The site on the bacterial UPF0102 protein GX554_04460 posed a mixed chemical problem. Hydrophobic side chains from a helix and a neighbouring strand lay beside polar backbone groups and charged residues, so a binder had to cover a greasy surface without leaving those groups short of partners. The binder here was a nanobody, numbered sequentially along its chain. All structures and binding effects were computed, not measured.

Target: MDKRSKGAAGEELAVRYLKKRRYKILCRNFRTKSGEIDIIASKNNATVFIEVKLRNSASFGYPYEAVDKTKATHLQKTALAYLIQNNLSESPCKFEIVSILKDGDEYKIDIIPLDL

Starting nanobody: QVQLQESGGGLVQPGGSLRLSCAASGLTLSNYNMGWFRQAPGKEREFVAMILWLLGRTDYADSVKGRFTISRDNGKNTVYLQMDSLKPEDTAVYYCAARAGGFGGLRGISKVDSWGQGTQVTVSS

A model of the two together, with the target as the first chain:
Amino acid sequence: MDKRSKGAAGEELAVRYLKKRRYKILCRNFRTKSGEIDIIASKNNATVFIEVKLRNSASFGYPYEAVDKTKATHLQKTALAYLIQNNLSESPCKFEIVSILKDGDEYKIDIIPLDL
Amino acid sequence: QVQLQESGGGLVQPGGSLRLSCAASGLTLSNYNMGWFRQAPGKEREFVAMILWLLGRTDYADSVKGRFTISRDNGKNTVYLQMDSLKPEDTAVYYCAARAGGFGGLRGISKVDSWGQGTQVTVSS
Repeated sequence: MDKRSKGAAGEELAVRYLKKRRYKILCRNFRTKSGEIDIIASKNNATVFIEVKLRNSASFGYPYEAVDKTKATHLQKTALAYLIQNNLSESPCKFEIVSILKDGDEYKIDIIPLDL
Repeated sequence: QVQLQESGGGLVQPGGSLRLSCAASGLTLSNYNMGWFRQAPGKEREFVAMILWLLGRTDYADSVKGRFTISRDNGKNTVYLQMDSLKPEDTAVYYCAARAGGFGGLRGISKVDSWGQGTQVTVSS
């Protein structure tokens, strides 16, 4: 998924879906000099850093894409900045992808672990 | 349920080397801070080394800096402690430790969520 093709509509779908799954949204579009994170949420007393990916309808692309080393480092630095700024050093945390597939008039949404 | 199994301990001469392994199950290393502690007879369990999952940051007890190296292999779900230039005072039972979450580290015993059963390291001529 190209980040530049990501629209506010996709992020809003992700937020709605996450709330249905008992995520509490803490922050959206958190940005630092190191990078940006689309959604930051909490669930089960853990801080969850979330990337939203909208897949095109032309293929059955992977529910998640491998993140290259540079992107992984930027995501981790950005997440660390958030944890420091919010005094969450003791909080468990993890990364996830919200994968959105537009299929005609419907959306198929999955939450997938992201191993960095 | 998290289980940690250490291996690689044994008897070694002063100046020698050992590599400890900690195989993990019931957790994925990419979400856990991992570390090593040690306990000599009659002493409290003390911090040796840790590796944070976030950015792979490492930290060491002053007594082992420059001699010990912690590393991990997420594909094998295993953490390692390379111990070089071993001294008699390194003799102890070495325990693998795991903690879920953040960047707060593992320096204290109270921070550890899961322990291994330990492996004996003896440095003696």

## Leu55 to Phe, Gly101 to Asp

The first variant combined two swaps. Leu55, in the nanobody's CDR2 loop, lay against target Gln76 and Lys77, with a backbone hydrogen bond to Gln76, while Gly101 in CDR3 grazed target Ser91, Pro92 and Cys93. Against the starting design, this variant was probably a far weaker binder. It had no reliable placement, and either the added bulk or the new charge could have been responsible.

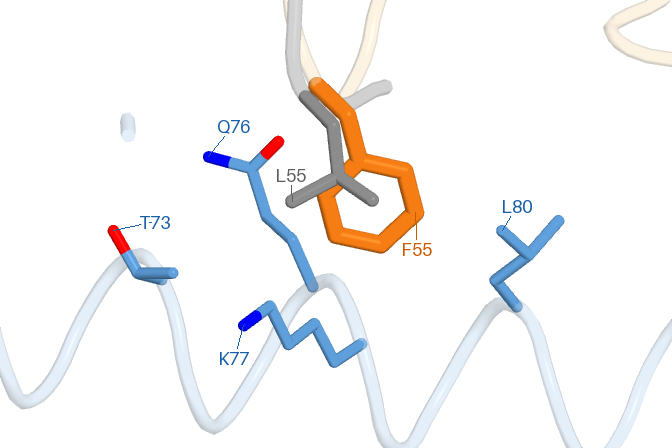
Leu55 to Phe, overlaid on the earlier pose near Thr73, Gln76 and Lys77, with the old side chain gray, the new one orange and target residues blue. Dashes in these pictures mark polar contacts in a single prediction; only those that persist from model to model count as bonds in the text.

## Leu54 to Thr, Arg99 to Tyr

Leu54 in CDR2 rested on target Gln76, and Arg99 in CDR3 formed a salt bridge with target Glu90. The variant was predicted to bind much less tightly than the best design so far, and its position was uncertain. Losing hydrophobic surface and losing a charge pair were both plausible causes.

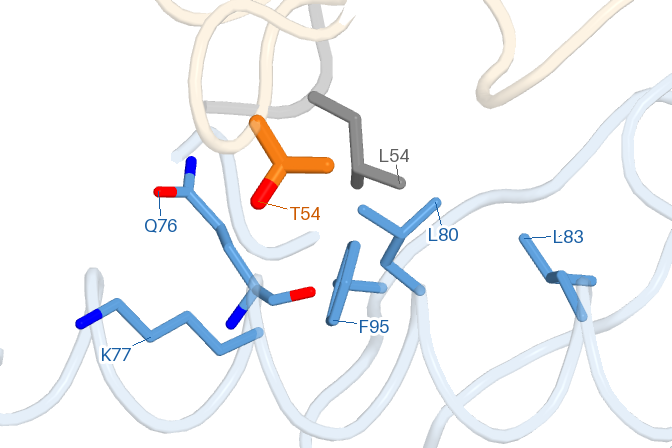
Leu54 to Thr, with target Gln76, Leu80 and Phe95.

## Leu55 to Phe

This time Leu55, the contact with target Gln76 and Lys77, changed alone. The computed result was a large loss, with no trustworthy pose. Phe therefore sufficed to do harm without Asp101, perhaps because its rigid ring fitted poorly against the helix.

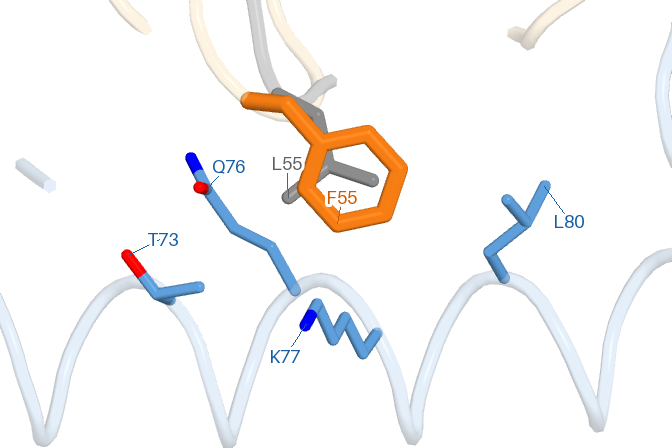
Leu55 to Phe, with target Thr73, Gln76, Lys77 and Leu80.

## Thr28 to Ile

Thr28 in CDR1 only brushed target Asp115. Compared with the best design so far, this variant was probably the weaker binder. It could not be placed with confidence, and so light an original contact did little to explain why.

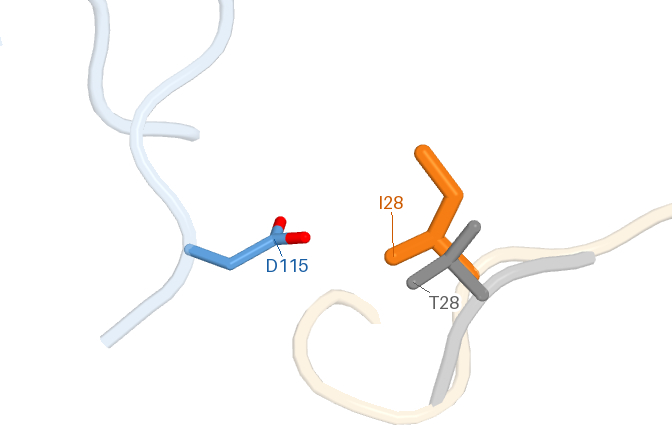
Thr28 to Ile, overlaid on the earlier pose near target Asp115.

## Gly102 to Lys

Gly102 in CDR3 made a backbone-to-backbone hydrogen bond with target Ser91. The variant was expected to bind far less tightly, and no dependable pose emerged. Glycine lets two backbones approach closely, so there may have been no room for a long side chain.

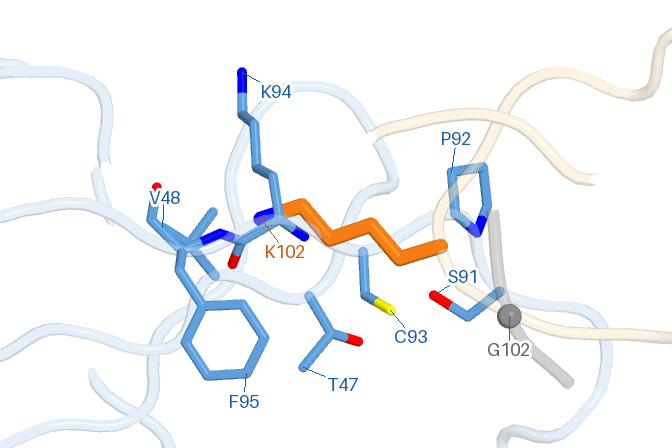
Gly102 to Lys, overlaid on the earlier pose near target Ser91, Pro92 and Cys93.

## Gly104 to Tyr

The backbone of Gly104 in CDR3 was hydrogen-bonded to that of target Ser89. Predicted binding showed a large loss, and the arrangement of the complex was unclear. Tyrosine may have crowded the target loop or disfavored a bend that glycine adopts easily.

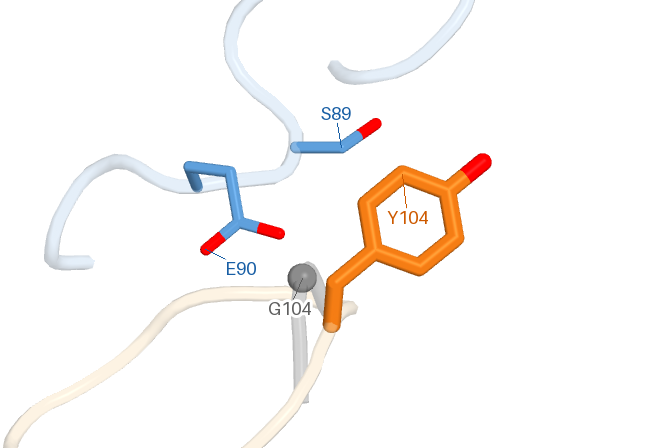
Gly104 to Tyr, with target Ser89 and Glu90.

## Gly102 to Asp, Gly104 to Asp

These two glycines paired with the backbone of target Ser91 and Ser89, respectively. The double variant was probably a much weaker binder than the best design so far. With no credible pose, the cause remained open: either aspartate could have disturbed the backbone pairing or been repelled by target Glu90.

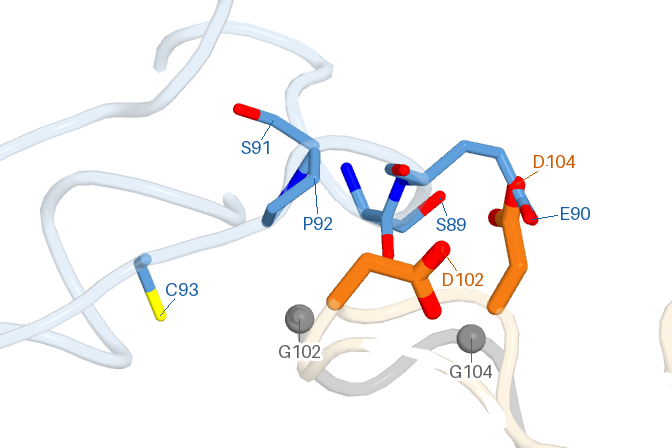
Gly102 to Asp and Gly104 to Asp, overlaid on the earlier pose near target Ser89, Glu90 and Ser91.

## Trp53 to Gln

Trp53 in CDR2 leaned on Cys93 and Phe95 of the target strand. The variant was predicted to bind far more tightly and became the best design so far. Gln53 hydrogen-bonded to the backbone of Cys93, while the nanobody's Leu54 gained contacts with Cys93 and Phe95. The smaller amide apparently supplied a polar partner for the strand and let its neighbour take over the hydrophobic packing.

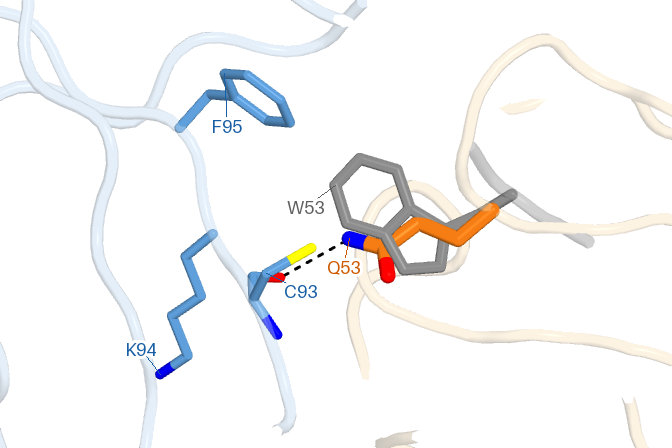
Trp53 to Gln, with target Cys93, Lys94 and Phe95.

## Phe103 to Ile

Phe103 in CDR3 covered target Leu80, Leu83, Ile84 and Ser89, with a backbone hydrogen bond to Ser89. The computed outcome was a gain, and Ile103 was carried forward alongside Gln53. It kept all the same contacts, so these did not explain the improvement, though a compact, branched side chain may have fitted more comfortably than a ring.

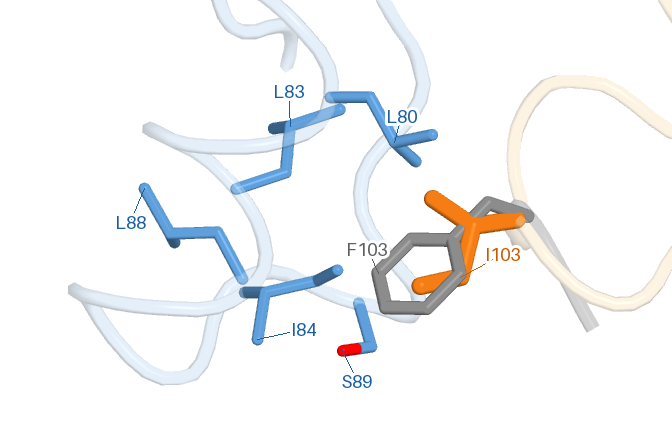
Phe103 to Ile, with target Leu80, Leu83, Ile84 and Ser89.

## Leu55 to Ser

Leu55 now touched target Thr73 as well as Gln76 and Lys77, and retained its backbone hydrogen bond. Versus the best design so far, the variant was probably a far weaker binder. Ser55 made no lasting contact, Leu54 left target Gln76, and Gln53 lost its bond to target Cys93. New hydrogen bonds from the nanobody's Asn31, Gln53 and Gly101, to target Phe95, Gln76 and Cys93 respectively, did not compensate. Serine seemed too small and polar to hold CDR2 in place.

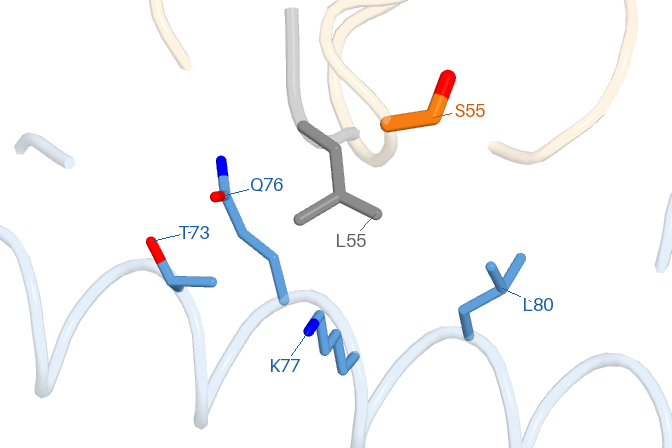
Leu55 to Ser, with target Thr73, Gln76, Lys77 and Leu80.

## Gly102 to Glu

By this stage Gly102 only skimmed target Ser89, Glu90 and Ser91. The variant was expected to bind much less tightly, and its placement was unreliable. Since both lysine and glutamate fared badly, limited space or a need for glycine's flexibility was a likelier explanation than the sign of the charge.

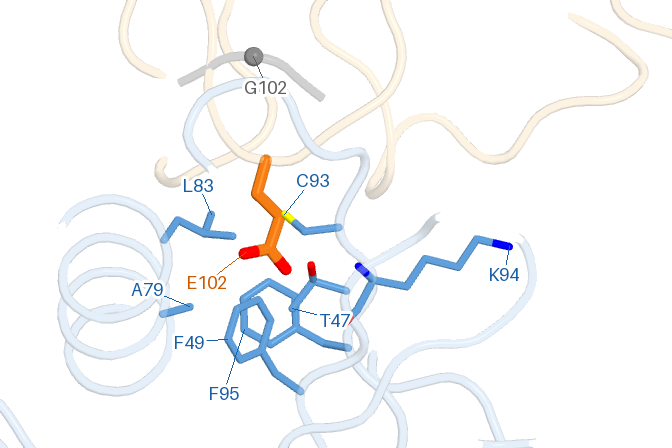
Gly102 to Glu, overlaid on the earlier pose near target Leu83, Cys93 and Phe95.

## Leu106 to Ile

Leu106 in CDR3 had no consistent contact with the target. Predicted binding was about level with the best design so far, and the swap was not kept. Ile106 also stayed clear of the target, so exchanging these isomers presumably changed little.

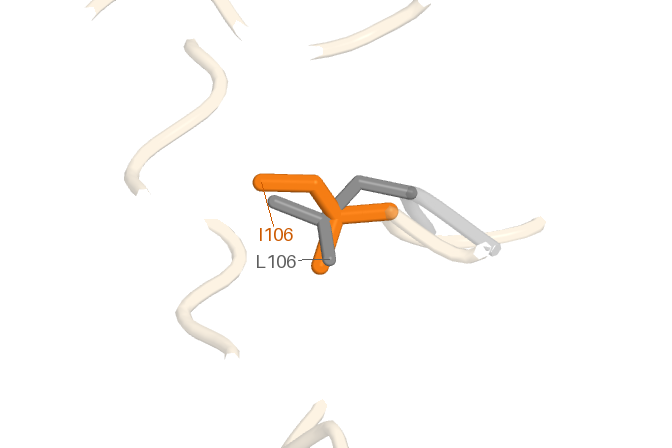
Leu106 to Ile, with no target residue close enough to draw.

## Asn31 to Leu, Arg99 to Met

Asn31 in CDR1 lay against target Lys94, and Arg99 held its salt bridge to target Glu90. This variant was probably much weaker than the best design so far. Neither new residue engaged the target steadily, and the nanobody's Ala100 lost contact with target Pro92. Both variants lacking Arg99 had now done poorly, suggesting that its charge mattered, although each carried a second swap.

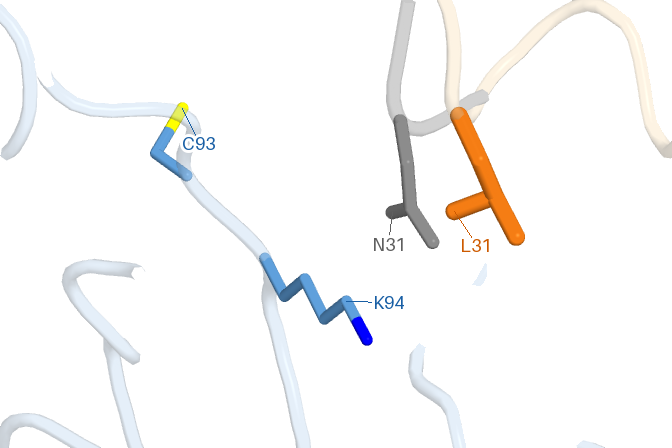
Asn31 to Leu, with target Cys93 and Lys94.

## Ile103 to Thr

Ile103 sat on target Leu80, Leu83, Ile84 and Ser89. The variant was predicted to bind about as tightly as the best design so far, and Ile103 stayed. Threonine gave up Ile84 but kept the other contacts, including the backbone hydrogen bond to Ser89. Both residues branch at the beta carbon, so that compact shape may have mattered more than maximal hydrophobicity.

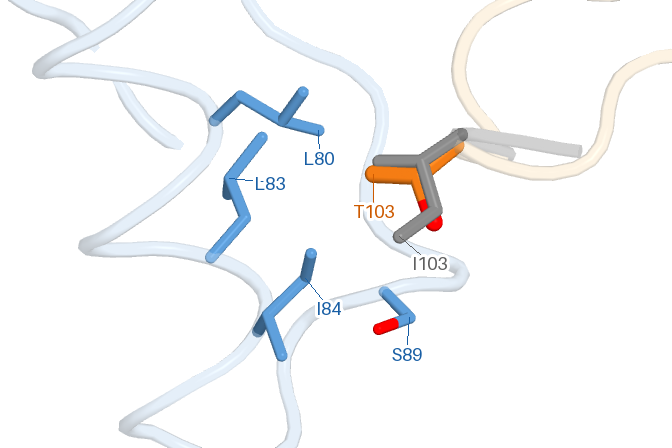
Ile103 to Thr, with target Leu80, Leu83, Ile84 and Ser89.

## Leu55 to Tyr

Leu55 still rested on target Thr73, Gln76 and Lys77. The computed result was a large loss, without a well-defined pose. Taken with phenylalanine and serine, this suggested that the helix suited a medium-sized aliphatic side chain better than either a ring or a small polar group.

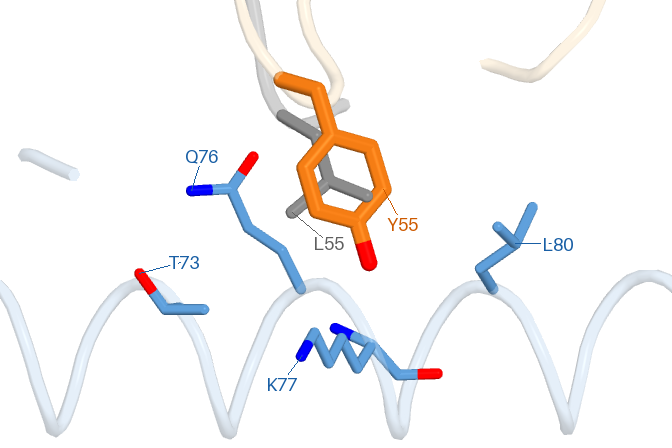
Leu55 to Tyr, with target Thr73, Gln76, Lys77 and Leu80.

## Leu29 to Ile, Gly108 to Asp

Neither Leu29 in CDR1 nor Gly108 in CDR3 touched the target consistently. Against the best design so far, the variant was probably the stronger binder, and both swaps were kept. The new residues made no steady contact either, leaving the gain unexplained. An effect on loop shape was possible, but neither swap could be credited alone.

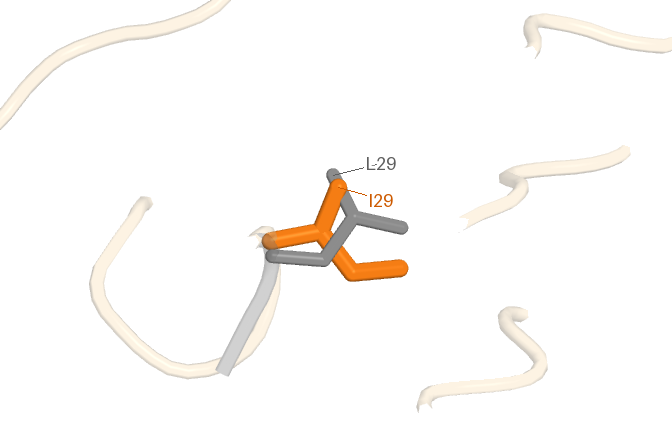
Leu29 to Ile, with no target residue close enough to draw.

## What the predictions favored

The best design overall carried Ile29, Gln53, Ile103 and Asp108. It had a confidently modelled interface and was predicted to bind far better than the starting nanobody.

Final nanobody: QVQLQESGGGLVQPGGSLRLSCAASGLTISNYNMGWFRQAPGKEREFVAMILQLLGRTDYADSVKGRFTISRDNGKNTVYLQMDSLKPEDTAVYYCAARAGGIGGLRDISKVDSWGQGTQVTVSS

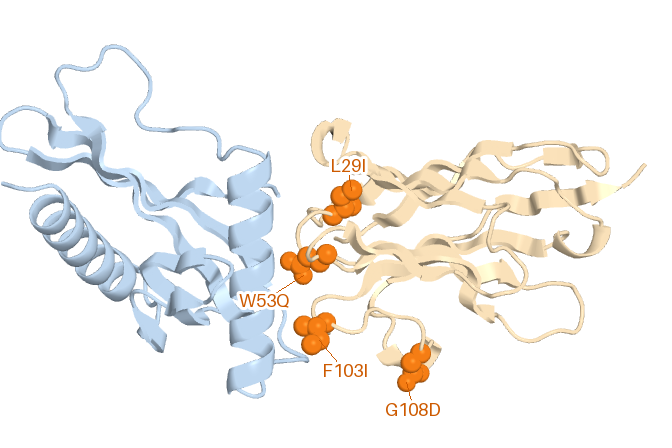
The final complex, with the target pale blue, the binder pale orange and side chains that differ from the start as orange spheres.

The predictions favored modestly sized side chains on the target's hydrophobic surface. Nanobody Leu55 lay along the helix at Thr73, Gln76 and Lys77, Leu54 spanned helix and strand, and position 103 suited a beta-branched residue, Ile or Thr, against target Leu80 and Leu83. Around these, the favored design supplied polar partners: Gln53 for the backbone of target Cys93, Arg99 and Lys111 for target Glu90, and Ser30 for target Asp115, although the last three were never swapped on their own.

The predictions also favored keeping glycine at nanobody positions 102 and 104, beside the target loop. The choices to avoid were side chains at those glycines, an aromatic ring or serine at 55, isoleucine at 28 and, less certainly, loss of the positive charge at 99. Even the starting rings at 53 and 103 were better replaced by smaller residues.